Designing a minibinder against the LWR-salt protein

The starting design is a 71-residue minibinder aimed at the LWR-salt protein, whose sequence here may be a single domain of a larger chain. All structures and outcomes below come from computation, and none has been checked by experiment.

Target sequence: MPTDAPEDAPTTTDGGDDGGPDRRSAAYVFRVTLRLDPSAAEVSPDRFETTVRAPAPEPGTDGWLLFRDRLWRGELGDPERFHPVVRELLGLGDAPGIAVVDVDFRELRTDESYLRSLRTAIESDPSPFAATDADTVLHQYLGSSIHVRD

Starting binder sequence: MNIRIIDDKEKGIVIIIVNMRKGDGSGHIIKVFFKVKKDPEGRQDLINILKFLSKEVKDAKELLEMVEAEN

The two are predicted to dock like this:
Amino acid sequence: MPTDAPEDAPTTTDGGDDGGPDRRSAAYVFRVTLRLDPSAAEVSPDRFETTVRAPAPEPGTDGWLLFRDRLWRGELGDPERFHPVVRELLGLGDAPGIAVVDVDFRELRTDESYLRSLRTAIESDPSPFAATDADTVLHQYLGSSIHVRD
Amino acid sequence: MNIRIIDDKEKGIVIIIVNMRKGDGSGHIIKVFFKVKKDPEGRQDLINILKFLSKEVKDAKELLEMVEAEN
Repeated sequence: MPTDAPEDAPTTTDGGDDGGPDRRSAAYVFRVTLRLDPSAAEVSPDRFETTVRAPAPEPGTDGWLLFRDRLWRGELGDPERFHPVVRELLGLGDAPGIAVVDVDFRELRTDESYLRSLRTAIESDPSPFAATDADTVLHQYLGSSIHVRD
Repeated sequence: MNIRIIDDKEKGIVIIIVNMRKGDGSGHIIKVFFKVKKDPEGRQDLINILKFLSKEVKDAKELLEMVEAEN
């Protein structure tokens, strides 16, 4: 039997403990292109790229199906509809003078524990998906864009 | 420090220069220049921009706190 039996404690302690900067959480990683056009300031250069991370919820909880709902073969299906999500993640709200002009999905950045939980959740209830094998489901939506760290 | 501030009294502006690290893992540093009018609208634009930048640049968060405290 594998030594990876349930040593993987769920790490979904939202803001719970100490505000430690990094837990072994998973995140969907996006590259975002912004244009700055403030009304009372000039900025140069006025376009730049940054990385945005959307925390990946614990599988089976609210929002865990982001990959199914937004991605197809490692790309956003409708990038423009994702712009409001990006604005929220960046803390921009409705601030004028900052526009999201492009969003590209890069990868699901994850550890082995989260990925195992994700596969288990997919296979335990495959009803949201057209396939029942977790690797087939994940490849369909994420393509090869899963980055597993130790 | 990744932020430099230049007060151009002749033009009535403040020039803010931010050295940012690209978030793509490349390690590249780029310079972003802001020329901000010295009026309440320019101050608000600066605050909004620094809120965004504070997600990526630690020094921007510190500058935002200083700008907000000067009110």

The binder lays its third strand along a target strand, with binder F33, K35 and K37 making backbone hydrogen bonds to target S44, E42 and A40, respectively. Between them, binder F34 rests on target L36 and V43, and binder V36 on target A41.

The binder's first helix runs alongside. At one end, its E41, D45 and I49 meet the target's P38–A40 loop, and its N48 touches target A95. Further along, binder F52 sits among target L34, F48, T50 and L92, binder K55 leans on target L90, and binder E56 hydrogen-bonds to target T50. Outside the helix, binder M20 touches target F48, and the backbone of binder G23 bonds to target T51. Each variant mutates the binder, starting from the best design so far.

1. D45L is predicted to weaken binding. The aspartate on the binder's helix lies against target P38 and A40 and hydrogen-bonds to the backbone of S39 and A40. Leucine is similar in size but cannot make those bonds, which probably explains the loss, although the variant cannot be placed reliably on the target. D45 stays.

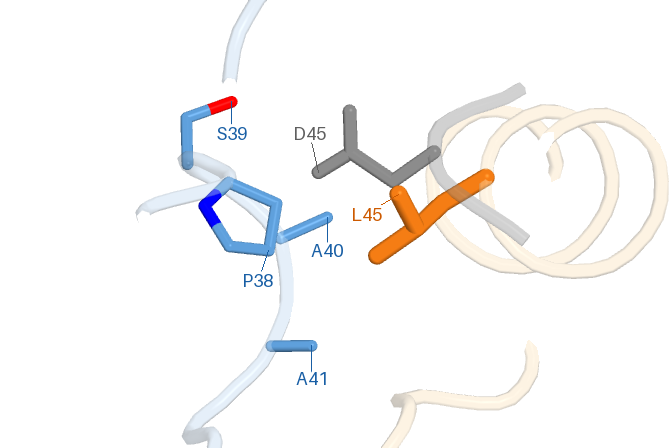
D45L beside target P38, S39, A40 and A41, with the old side chain in gray, the new one in orange and target residues in blue. Here and below, any dashes link polar atoms that lie close in one sampled model; a bond that most other predictions lack is treated as absent in the text.

2. F33Y yields a binder that is expected to grip the target about as firmly as the starting design. Tyrosine keeps the backbone bond to target S44 but no longer rests against that residue, and binder N48 loses touch with target A95. The strand pairing uses main-chain atoms, so an added ring hydroxyl plausibly matters little. The mutation is not kept.

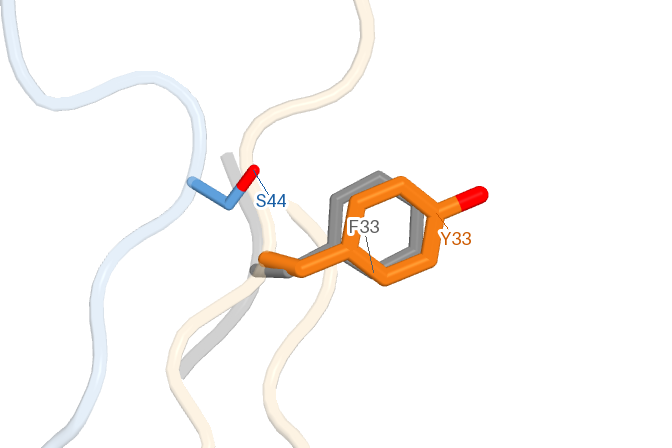
F33Y next to target S44, with the previous binder overlaid on the new pose.

3. For V36S, the computed call on binding is unfavorable. Valine covers target A41 from within the paired strand, and its branched side chain suits strand geometry. Serine may give up both that nonpolar contact and some strand stability, but there is no dependable model of the complex to confirm it. V36 stays.

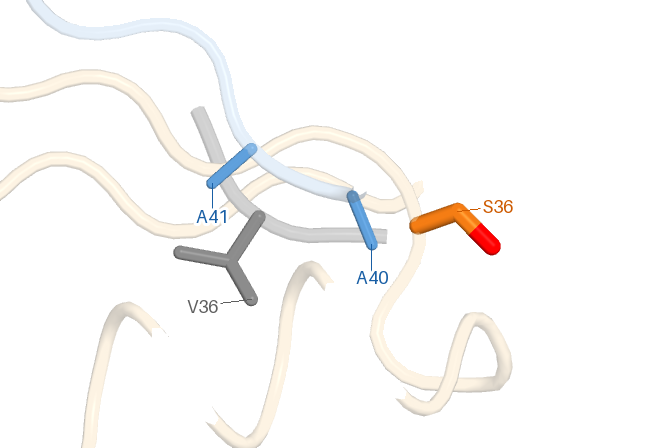
V36S near target A40 and A41, with the variant overlaid on the earlier design's pose.

4. D45V weakens predicted binding. Like leucine, valine has no side-chain oxygen to offer the backbone of target S39 and A40. The binder's placement is again uncertain, so the missing hydrogen bonds are only a likely cause. The starting design remains the best so far.

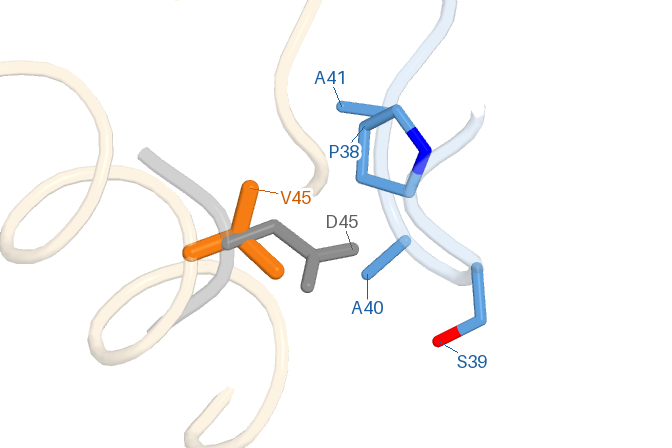
D45V with target P38, S39, A40 and A41.

5. F52V yields a binder modelled to grip the target far more firmly. Phenylalanine reaches from the helix to target L34, F48, T50 and L92, whereas valine settles against F48 and I98. Elsewhere, binder K35 gains side-on contact with target E42, binder I49 with target V43 and binder E56 with target F48, while binder N48 loses its contact with target A95. The ring may have been propping the helix away from the surface, with a smaller hydrophobic group letting its neighbors sit closer. F52V is carried forward.

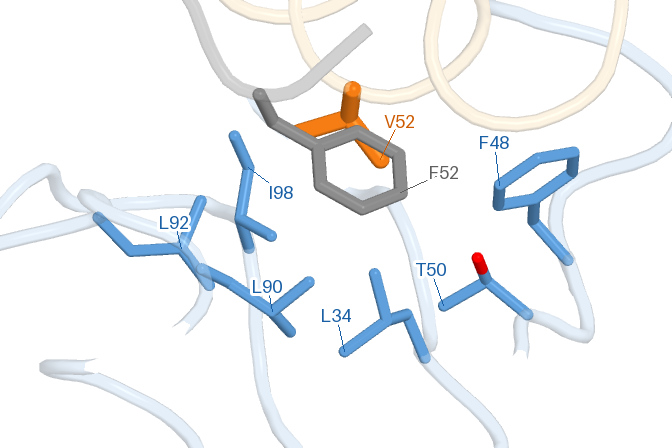
F52V among target L34, F48, T50, L90, L92 and I98.

6. The prediction for D45A is strongly unfavorable. Alanine still touches target P38 but loses the contact with A40 and the bonds to the S39 and A40 backbone. A new contact between binder V52 and target L34 does not compensate. Leucine, valine and alanine differ in size and all do worse, which points to the missing polar group. D45 is retained.

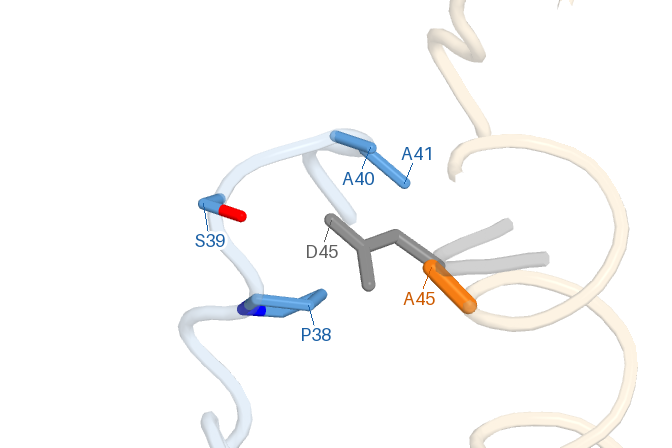
D45A alongside target P38, S39, A40 and A41.

7. E56R is predicted to weaken binding greatly. Glutamate, at the end of the binder's helix, lies against target F48 and T50 and hydrogen-bonds to T50 and the T51 backbone. Arginine only grazes the two threonines. It is longer and donates hydrogen bonds where glutamate accepts them, which appears to suit this site poorly. E56 stays.

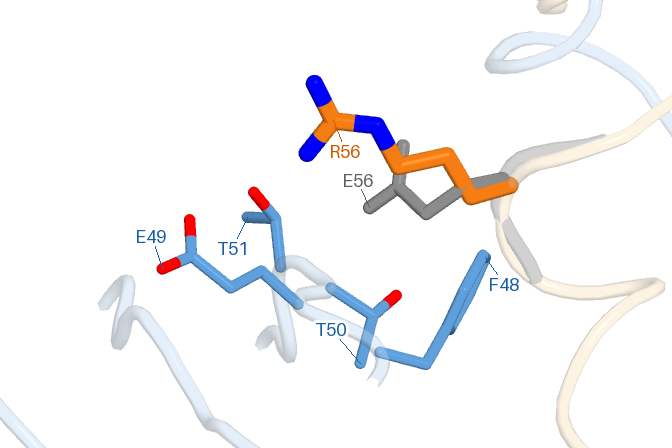
E56R near target F48, E49, T50 and T51, with the previous binder overlaid on the new pose.

8. E56Q gives a binder expected to hold the target less firmly than the best design so far. Glutamine keeps the contact with target F48 and the bond to T50, but loses the snug fit against T50 and the bond to the T51 backbone. Binder K35 and I49 also ease away from target E42 and V43. The amide seems only a partial substitute for the carboxylate in this design, and it is dropped.

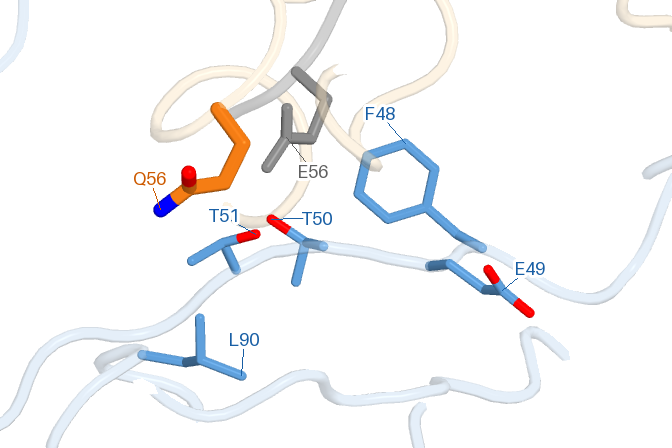
E56Q with target F48, E49, T50, T51 and L90.

9. For K55R, the computed call is favorable. Lysine at this helix position only leans on target L90. Arginine preserves that contact and adds hydrogen bonds to target T50 and the T51 backbone. Its nonpolar stem can lie along the leucine while its broad polar tip reaches the target strand, a likely source of the gain. R55 joins V52 in the best design so far.

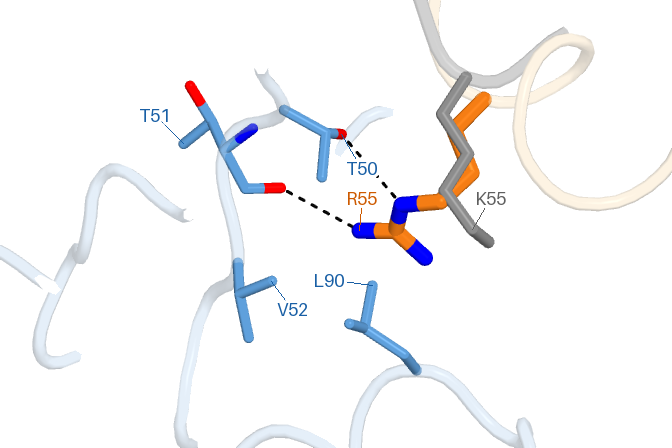
K55R beside target T50, T51, V52 and L90.

10. E56F sharply weakens predicted binding. The ring finds target L34, T50 and L90 but cannot reproduce glutamate's bonds to T50 and T51. Binder R55 also lets go of those threonines and bonds to the target L90 backbone, while binder V52 trades target F48 for L92. The new hydrophobic contacts apparently cannot pay for the disrupted polar network, and E56 stays.

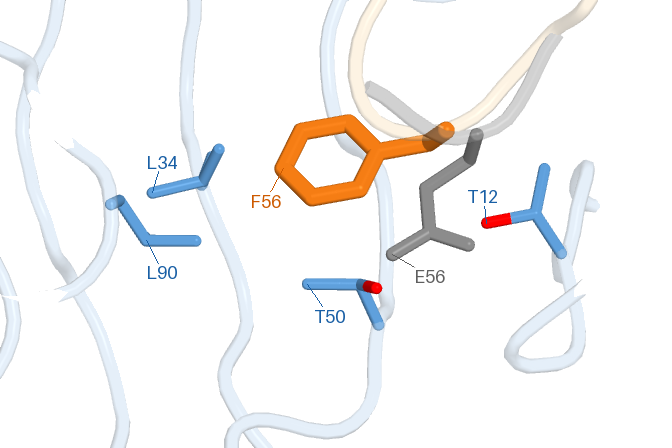
E56F near target T12, L34, T50 and L90, with the previous binder overlaid on the new pose.

11. K37W yields a binder predicted to grip about as firmly as the best design so far. Both residues lie against target A40 and make the same backbone bond to it. Since a large change in shape and charge does so little, this strand position probably contributes mainly through its backbone. K37 is kept.

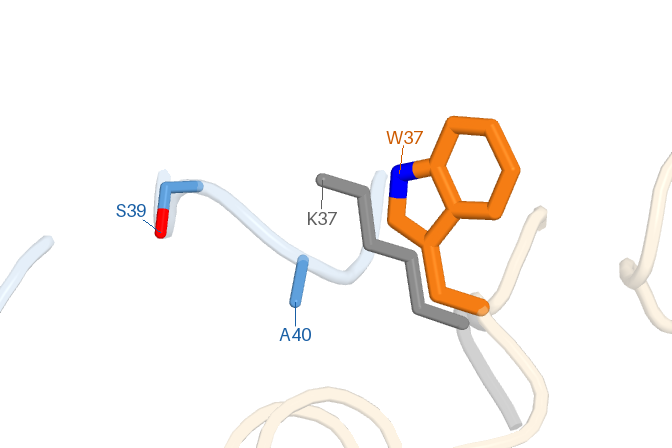
K37W next to target S39 and A40.

12. For M20L with R55K, the modelled effect on binding is unfavorable. Binder position 20, on the second strand, now has no stable target contact as either residue. Lysine 55 touches target L90 and bonds to its backbone, but lacks arginine's bonds to T50 and T51. Binder V57 gains contact with target F48, and binder D45 no longer rests on target A40. Because R55K reverses the gain of variant 9, it is the likelier cause, though M20L is never tested alone. Neither is kept.

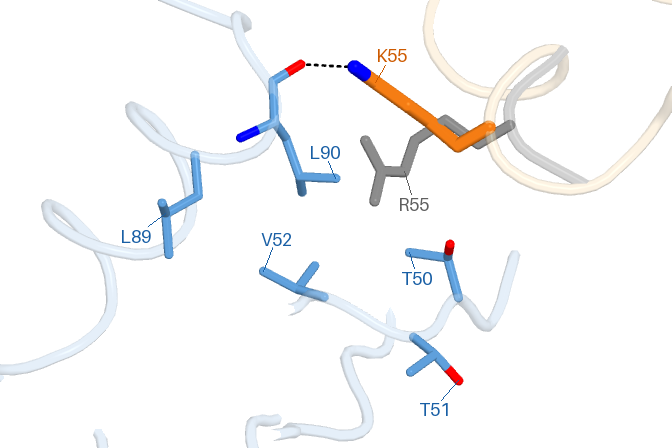
R55K with target T50, T51, V52, L89 and L90.

13. V52W with V57I is predicted to weaken binding greatly. Tryptophan spreads over target L34, F48, T50, L90 and L92, while isoleucine, in the loop after the helix, has no lasting contact where valine brushed target F48. The binder shifts: its V32 meets target F48, but its I49 leaves target V43 and its R55 loses the bonds to target T50 and T51. Excess bulk at position 52 would agree with variant 5, although the two mutations cannot be separated here. Both are dropped.

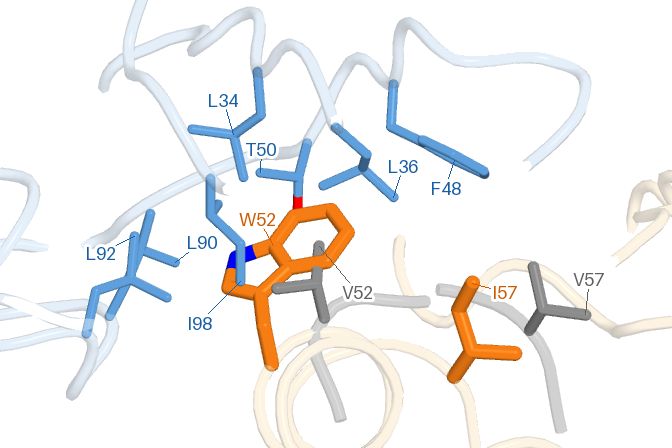
V52W and V57I with target L34, L36, F48, T50, L90, L92 and I98.

14. F33V with V57Y yields a binder expected to grip more firmly than the best design so far. Valine 33 preserves the strand's backbone bond to target S44, and tyrosine 57 rests against target F48, which the old loop residue only skimmed. The aromatic contact could help, and so could valine's preference for strands, so the credit belongs to the pair. Both are carried forward with V52 and R55.

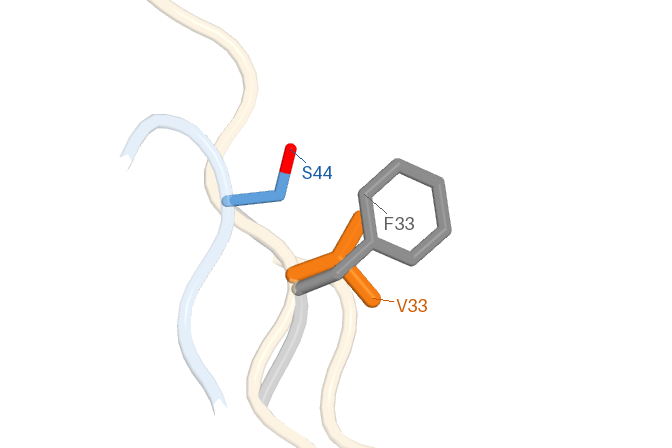
F33V beside target S44.

15. The computed call on N48A is neutral. Asparagine at this helix position only brushes target A95 and I98, and alanine only I98, so there seems little to lose. Binder D45 and I49 gain contact with target A41, and binder R55 with target T50, without a clear benefit. N48 stays.

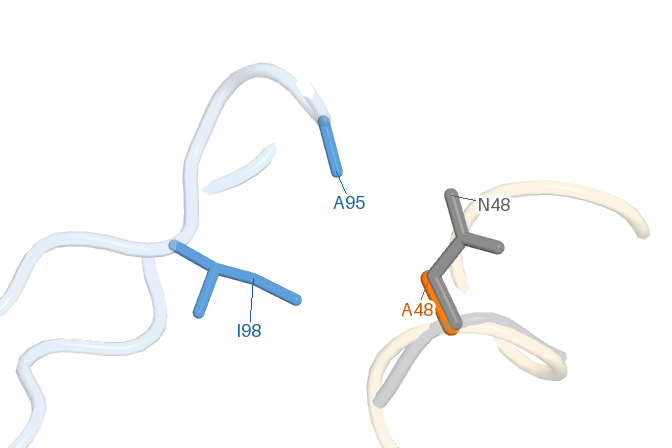
N48A near target A95 and I98.

16. E56N has essentially no effect on predicted binding. Asparagine keeps the contact with target F48 and the bond to T50, while giving up the close fit against T50 and the bond to the T51 backbone. Glutamine keeps the same contacts in variant 8 yet does worse, so these contacts do not explain the difference. The binder now has R55 and Y57 engaging the same patch, which may cushion the change. E56 is retained.

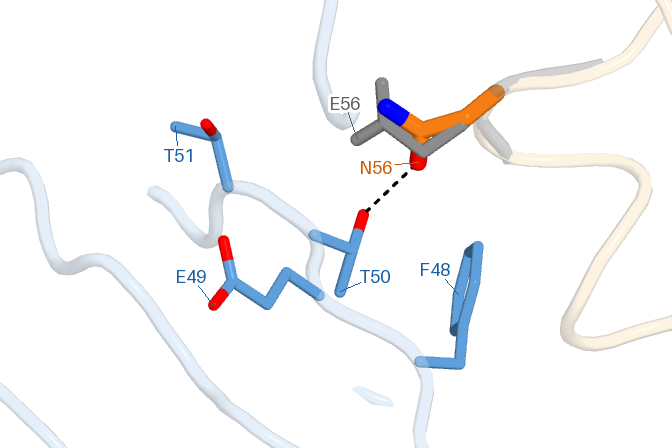
E56N with target F48, E49, T50 and T51.

17. F34K yields a binder modelled to grip far less firmly. Phenylalanine covers target V43, whereas lysine finds no stable partner. The binder shifts, its V33 and K35 lose their backbone bonds to target S44 and E42, and its V36 leaves target A41. New contacts from binder H28 to target P45, R47 and F48 do not make up for this. A charge in this nonpolar spot probably unseats the paired strand, and F34 stays.

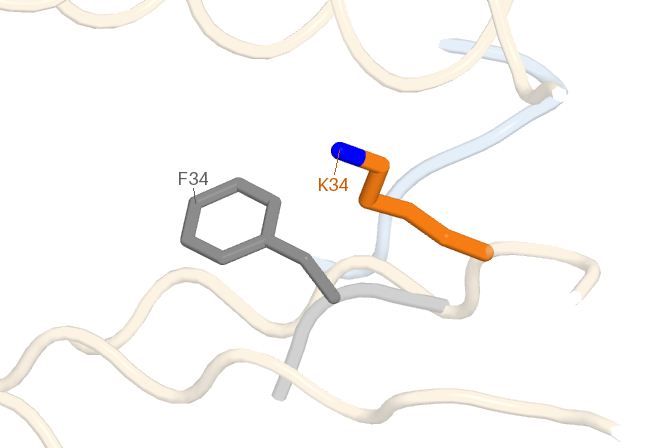
F34K, with the previous binder overlaid on the new pose.

The best design overall is variant 14, which carries F33V, F52V, K55R and V57Y. It is predicted to bind far better than the starting design, and its interface is modelled with confidence.

Final binder sequence: MNIRIIDDKEKGIVIIIVNMRKGDGSGHIIKVVFKVKKDPEGRQDLINILKVLSREYKDAKELLEMVEAEN

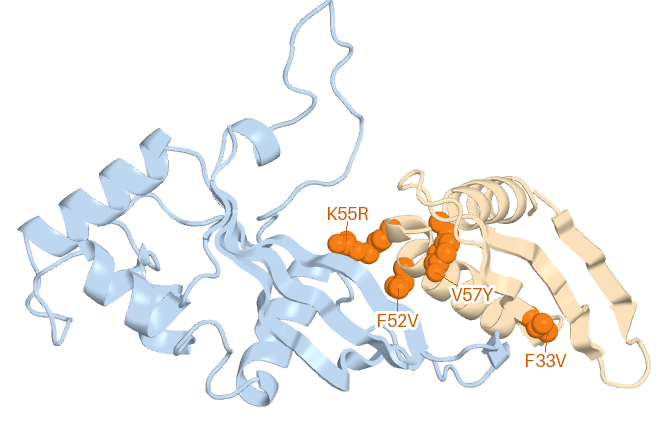
The whole final complex, with the target in pale blue, the binder in pale orange and the side chains that differ from the start as orange spheres.

For this target, the predictions favor a binder strand paired with target A40 to S44, with a helix lying beside it. Binder positions 33, 35 and 37 supply backbone bonds, and 33 and 37 tolerate the side-chain changes tried. Between them, the preference is for nonpolar F34 and V36 over target V43 and A41.

On the helix, the predictions favor aspartate at binder position 45 to bond with the target loop's backbone, and a small hydrophobic residue such as valine at 52, facing target L34, F48 and I98. Binder I49 and L53 add nonpolar contact but are not varied. Target T50 and T51 are best served by arginine at binder position 55 and a hydrogen-bond acceptor at 56, either glutamate or, in the final design, asparagine. Tyrosine at binder position 57, against target F48, is favored in combination with valine at 33.

The binder changes to avoid, by these predictions, are lysine at 34, serine at 36, nonpolar residues at 45, large aromatics at 52, and arginine or phenylalanine at 56, where glutamine carries a smaller penalty.